The target is a nuclear transport factor 2 family protein from Microbacteriaceae.

Target sequence: MSNETDAAEIWANQQDMYVGFETSNRARTDQYIHADCTIWDSGNWSMVIGLDGLNAIRAARPADDDQPKVLSLTAHDPVTDVWGDIAVLRHYATVVFEGDTPDELLRNTGVWQREPEGWRLIHNQEQRSWE

Starting minibinder: LEEEAEFALGALVPLSSEDFERVLDILADDLVDAHNESRDPDDRAMIRHLIELIEIFAAKYGAESTLRRAAQVRS

Co-folded model of the target and the binder:
Amino acid sequence: MSNETDAAEIWANQQDMYVGFETSNRARTDQYIHADCTIWDSGNWSMVIGLDGLNAIRAARPADDDQPKVLSLTAHDPVTDVWGDIAVLRHYATVVFEGDTPDELLRNTGVWQREPEGWRLIHNQEQRSWE
Amino acid sequence: LEEEAEFALGALVPLSSEDFERVLDILADDLVDAHNESRDPDDRAMIRHLIELIEIFAAKYGAESTLRRAAQVRS
Repeated sequence: MSNETDAAEIWANQQDMYVGFETSNRARTDQYIHADCTIWDSGNWSMVIGLDGLNAIRAARPADDDQPKVLSLTAHDPVTDVWGDIAVLRHYATVVFEGDTPDELLRNTGVWQREPEGWRLIHNQEQRSWE
Repeated sequence: LEEEAEFALGALVPLSSEDFERVLDILADDLVDAHNESRDPDDRAMIRHLIELIEIFAAKYGAESTLRRAAQVRS
């Protein structure tokens, strides 16, 4: 597989994960996440260890809260580096909220690994962008 | 702190030495840029902590290029 083909698959996977998030479809999102993936959340540097850790956070989240609802999460401006079976995708994401909450720009860096079933995310770090 | 770094970055441990350093270099550069551009003191403090975890991990596994990049963080 060429690096261009691999980069395109990874980018499509990332965008599909955001569609899963926007549509509250956890199975769609989680299909791309390695069971042992480490995830650094932008909000309070929460560290998620694997899908079990992710599900624990989801189960602990209040059913209703006063935080603004996300209307859309749009990924853009990807830069992908591929080295055989490992890749790093960097991109920006624009978050649009319901109501008067201003749009938010996020920096996202994901480490991806080629597996028999396809590329999977094994590490993700996300920070608020000030650019 | 070392234990926290291993939790936070544990998925990367199985990588080859070459892939490991390449990945850590990019992660460090990204965090340094985010820190140096942020105007929120709490955000800067959080990012600095994450950079410290990368430094501990890099030192443990001999990723010298990553240590040089992480040192670019501004106070």

Every structure and binding outcome here comes from computation, and none has been measured.

Q: What does D30S+L50R, in the binder's second and third helices, do to the starting design?

A: The pair is predicted to bind more tightly and becomes the running best. S30 gives up a salt bridge to target R107 but keeps the hydrogen bond to target T109. R50 lies against target W40, as leucine does, and adds hydrogen bonds to the target backbone at D41 and N44. Binder D43 also gains a salt bridge to target R128. Arginine's reach may help, but this step cannot separate the two changes.

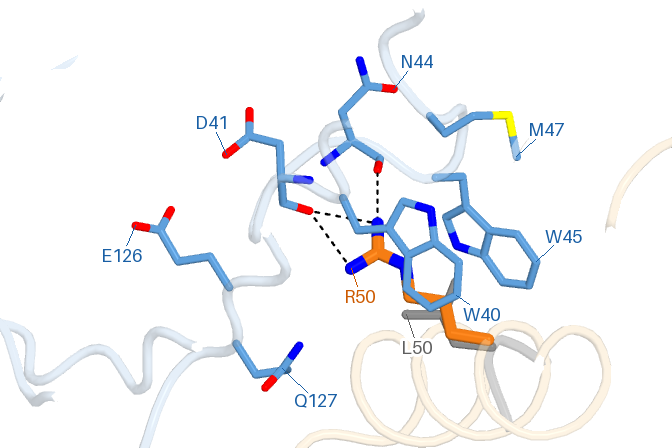
L50R near target W40, D41 and N44, with the old side chain gray, the new one orange and target residues blue. In every panel, a dashed line is a polar contact in that particular model; the discussion ignores those that don't recur across predictions.

Q: How about R39I, in the loop after the binder's second helix?

A: Predicted binding is about the same, so the running best stands. R39 only grazes target W130, and isoleucine finds no lasting contact.

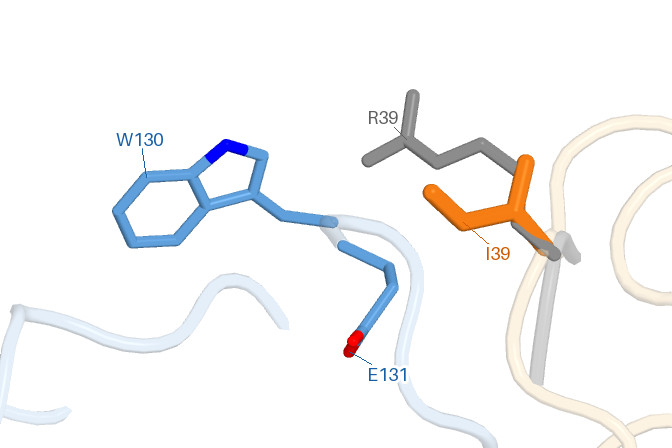
R39I beside target W130 and E131.

Q: What follows from L15N+D19W, in the first loop and second helix?

A: The variant is expected to bind much as before and is set aside. N15 loses leucine's contact with target I86, while W19 keeps its own and also reaches target W83. Loss and gain may cancel.

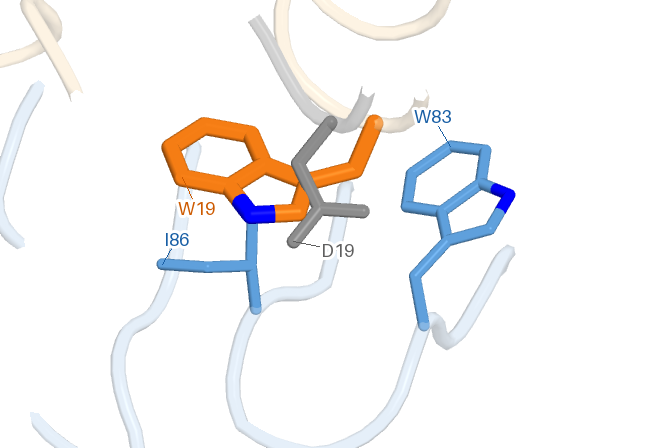
D19W with target W83 and I86.

Q: Suppose D40N removes a charge from the binder's second loop?

A: Modelled binding hardly moves, and D40 stays. Asparagine loses the salt bridge to target R128 and the contact with target W130, so these appear dispensable here, though a new hydrogen bond from binder S30 to target R107 may compensate.

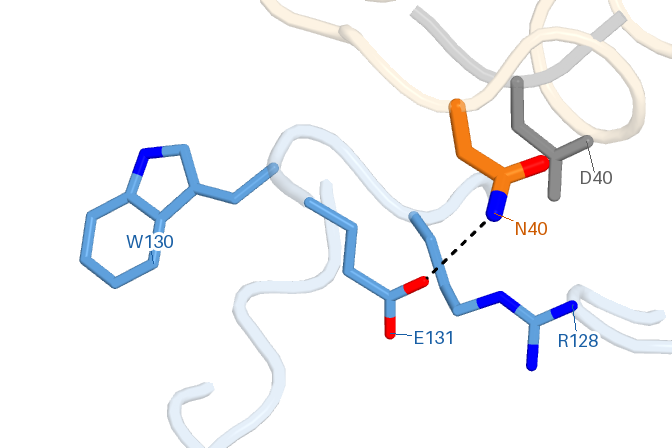
D40N among target R128, W130 and E131.

Q: What happens with L31M+A45F, in the second and third helices?

A: The prediction is level with the running best, and neither change is kept. M31 retains target Q125 and Q127 and adds target W40, while F45 settles against target W45. Binder S38 and D40 lose contacts with target W130, perhaps offsetting those gains.

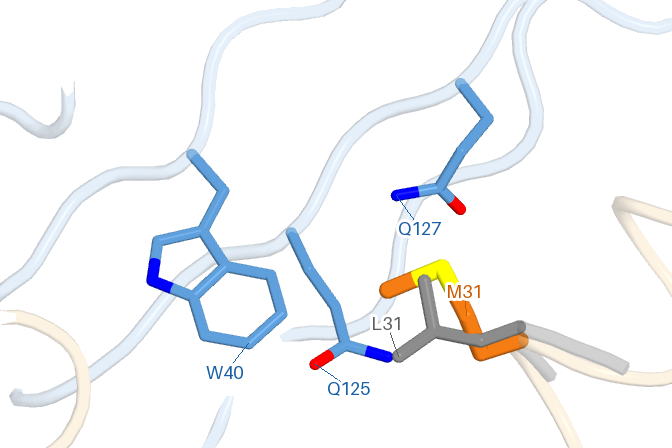
L31M with target W40, Q125 and Q127.

Q: And L31R+E37Q, both in the second helix?

A: This design is predicted to bind far more weakly and is dropped. R31 hydrogen-bonds to target H123 and Q125, but brings a charge beside target W40 and leaves Q127. Q37 trades a salt bridge with target R107 for a hydrogen bond and loses its bond to target S129. Binder L9, L12 and L27 also shed contacts. Either change could contribute.

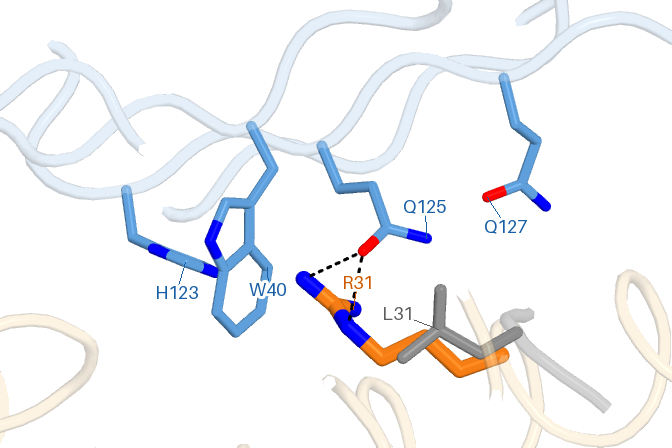
L31R amid target W40, H123, Q125 and Q127.

Q: Does A45S, in the third helix, matter?

A: Computed binding is essentially unchanged, so alanine remains. Both small side chains merely brush target W45.

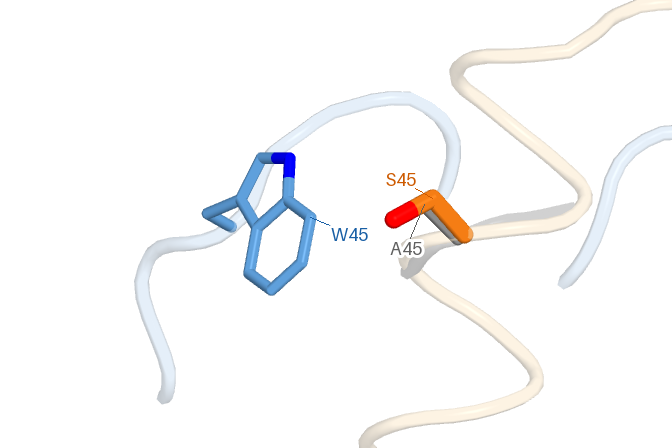
A45S next to target W45.

Q: What if D43E lengthens an acidic side chain in that helix?

A: It is predicted to bind about as tightly and is not carried forward. Aspartate's salt bridge to target R128 gives way to a hydrogen bond and close contact with target W130, while binder S38 loses its own bond to that tryptophan. The exchange looks roughly even.

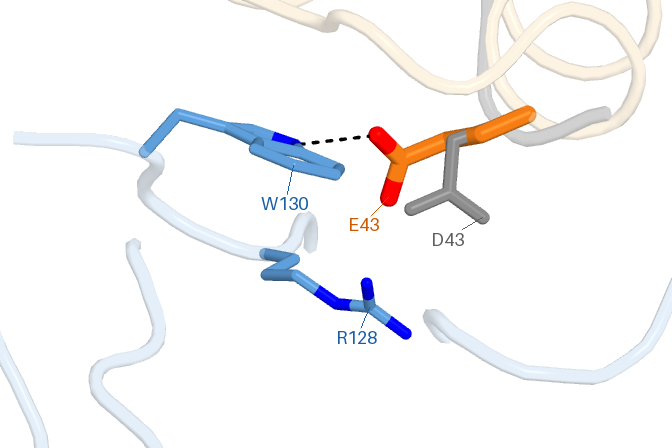
D43E with target R128 and W130.

Q: How does A34R, in the second helix, fare?

A: Far weaker binding is predicted, and A34 stays. Alanine sits against target Q127, whereas the arginine variant cannot be placed on the target with confidence. A lack of room is a plausible cause, but there are no reliable new contacts to confirm it.

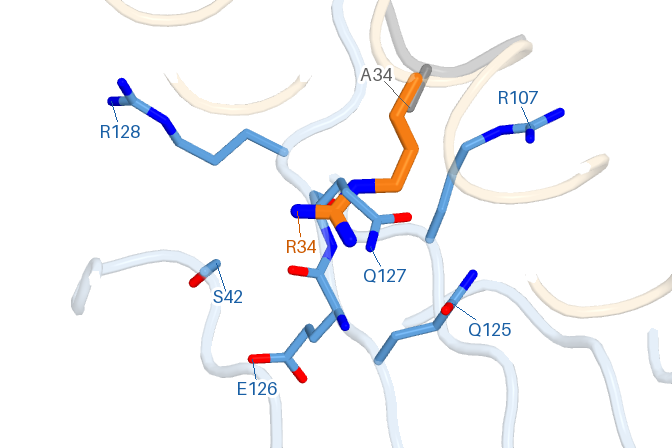
A34R laid onto the earlier design's pose, near target R107, Q125 and Q127.

Q: What comes of S30K+D43Y, in the second and third helices?

A: The pair is predicted to bind far more weakly and is discarded. In the running best, S30 hydrogen-bonds to target T109 and D43 pairs with target R128. The variant has no dependable bound arrangement. Lysine near target R107 might be repelled, and tyrosine cannot form a salt bridge, but neither effect is isolated.

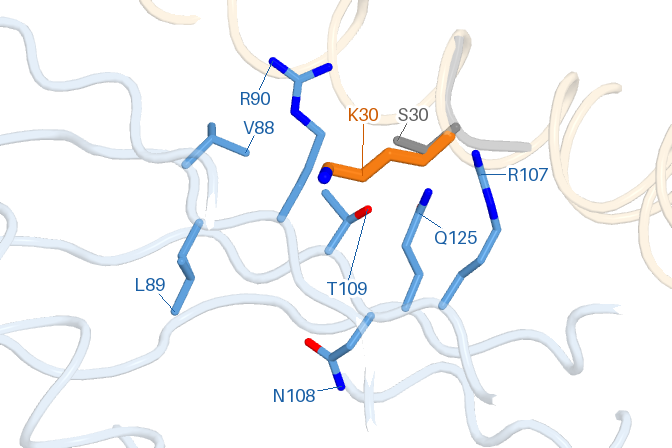
S30K overlaid on the earlier design's pose, with target R90, R107 and T109.

Q: What does L31R do by itself?

A: It is predicted to bind more weakly, so leucine is retained. Arginine gains a hydrogen bond to target Q125 but leaves Q127, and binder F7, L9 and L27 lose contacts. Since methionine is tolerated, this site probably prefers a nonpolar side chain. The larger drop with L31R+E37Q suggests that E37Q adds a cost in that pairing.

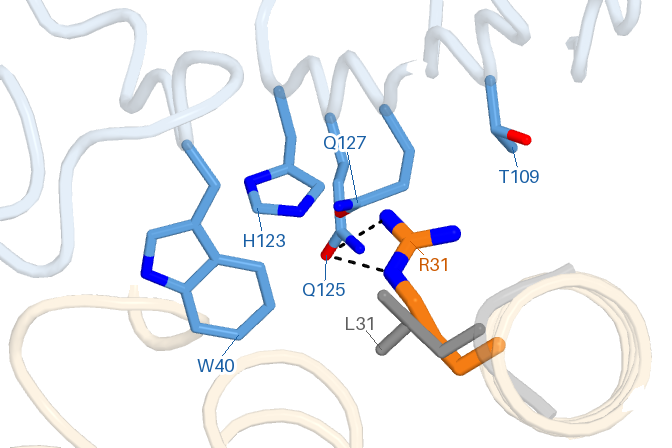
L31R with target W40, T109, Q125 and Q127.

Q: Where does V23F, earlier in the second helix, lead?

A: It leads to much weaker predicted binding, and valine stays. Phenylalanine keeps valine's contacts with target V88 and V111 and adds W83, yet binder L9 and S38 lose interactions with target W40 and W130, respectively. The ring may be bulky enough to shift the whole binder.

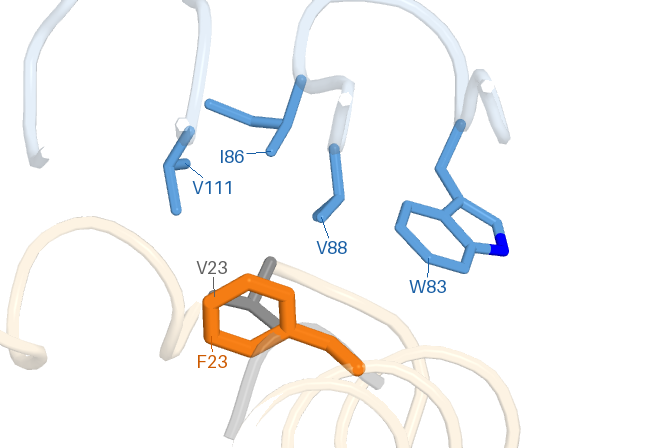
V23F among target W83, I86, V88 and V111.

Q: And A11F, in the first helix?

A: This variant is predicted to bind far more tightly and becomes the running best. Alanine only skims target D36, T38 and I122, whereas phenylalanine rests against V111, I122 and H123 on the target's strands. Binder A8 gains a backbone hydrogen bond with target H123, although binder L12 loses target V111 and I122. The ring seems to fill a largely nonpolar space that alanine leaves open.

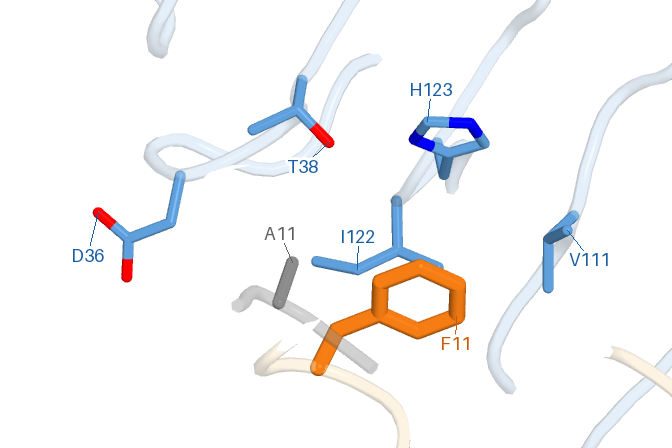
A11F with target V111, I122 and H123.

Q: What is the effect of F7R, one helical turn away?

A: Tighter binding is predicted, and F7R joins the running best. Phenylalanine makes only glancing contact with target T38, M47 and I49, while arginine lies along I49. Its long stem may cover that residue while leaving the charge in water. Binder A8 and L27 each lose an interaction, however, so the contacts explain the gain only partly.

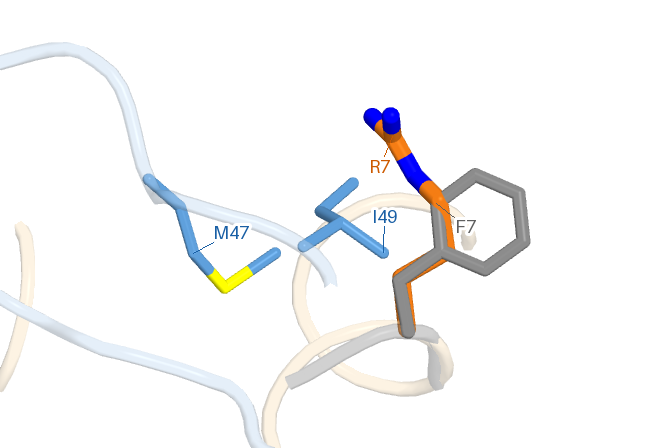
F7R beside target M47 and I49.

Q: How does R50K+I54T, in the third helix, compare?

A: The pair is predicted to bind more weakly and is left behind. Lysine preserves arginine's contacts with target W40, D41 and N44, but threonine scarcely reaches W40, which isoleucine covers. Binder D40 also loses its salt bridge to target R128. Poorer cover of the tryptophan is a reasonable explanation, though neither change is tested alone.

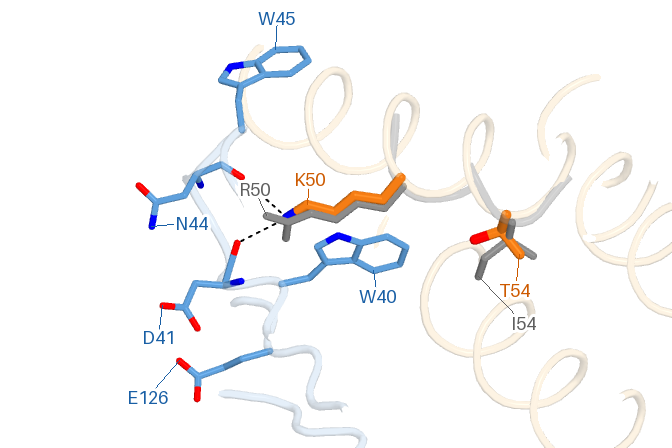
R50K+I54T near target W40, D41 and N44.

Q: What about F11M, in the first helix?

A: The design is predicted to bind far more weakly, so F11 is kept. Methionine still meets target I122 but exchanges V111 and H123 for the target's H34 and D36. With both alanine and methionine well behind, a broad, rigid ring appears to suit this site.

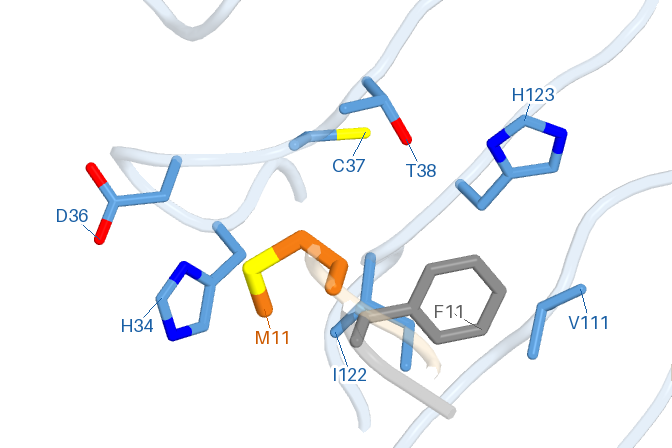
F11M amid target H34, D36, V111, I122 and H123.

Q: Does D42E, in the third helix, alter anything?

A: Expected binding holds steady, and the running best is unchanged. Either acid makes only passing contact with target W45.

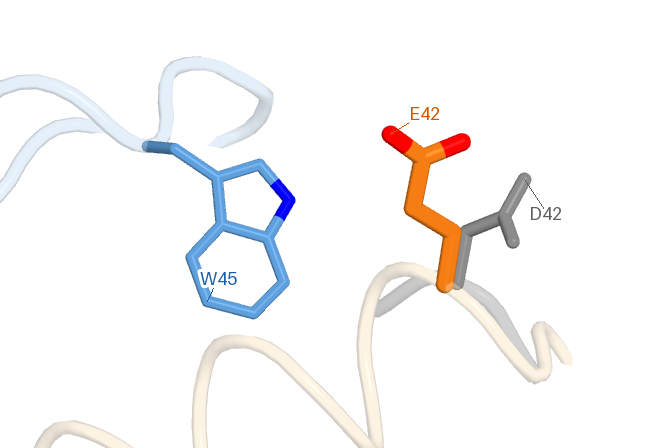
D42E next to target W45.

Q: What happens with R50M, further along that helix?

A: Weaker binding is predicted, and arginine remains. Methionine still lies on target W40 but cannot make the hydrogen bonds to the target backbone at D41 and N44. The salt bridge between binder D40 and target R128 also disappears. This suggests that arginine's polar tip contributes something a nonpolar chain cannot.

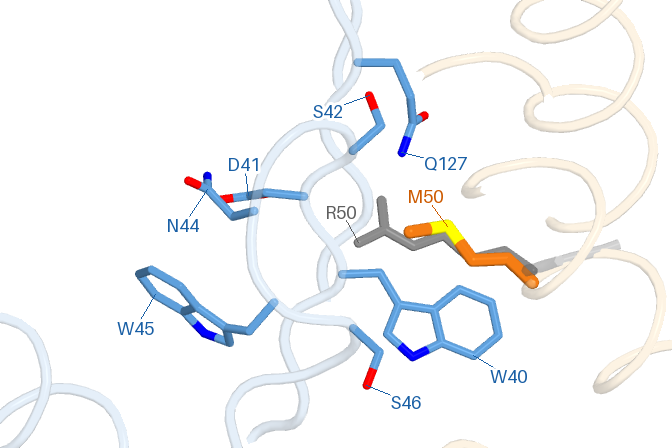
R50M with target W40, D41, S42 and N44.

The best design overall carries F7R+A11F+D30S+L50R. It has a confidently modelled interface and is predicted to bind far more tightly than the start.

Final sequence: LEEEAERALGFLVPLSSEDFERVLDILADSLVDAHNESRDPDDRAMIRHRIELIEIFAAKYGAESTLRRAAQVRS

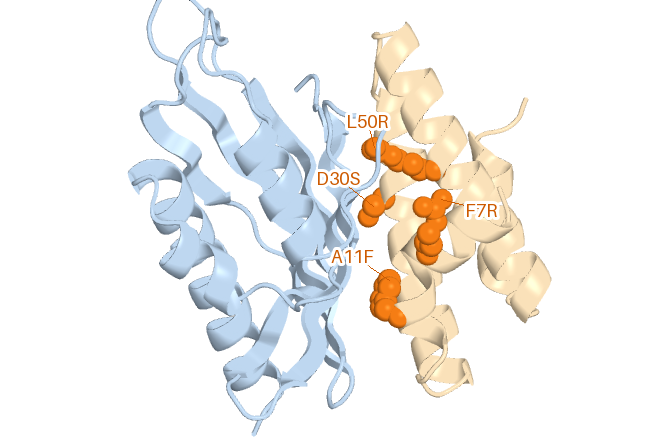
The whole final complex, with the target pale blue, the binder pale orange and the side chains that differ from the start as orange spheres.

The predictions favor a binder that covers the target's strands with carefully sized side chains. The clearest preference is for phenylalanine at binder position 11, against target V111, I122 and H123. Arginine is favored at position 7, along target I49, and at position 50, where it lies on target W40 and bonds to the adjoining loop's backbone. Nonpolar binder residues A8, L9, L31, L53 and I54 surround that same tryptophan, while binder V23 and I26 cover target W83 and V88. Among the polar contacts, binder S30 meets target T109, and binder E37 and D43 pair with target R107 and R128, though their separate contributions are less certain.

The predictions disfavor a bulky ring at binder position 23, arginine at 31 or 34, methionine at 11 or 50, and the pairs S30K+D43Y and R50K+I54T. The single changes tried at positions 39, 40, 42, 43 and 45 make little difference to computed binding.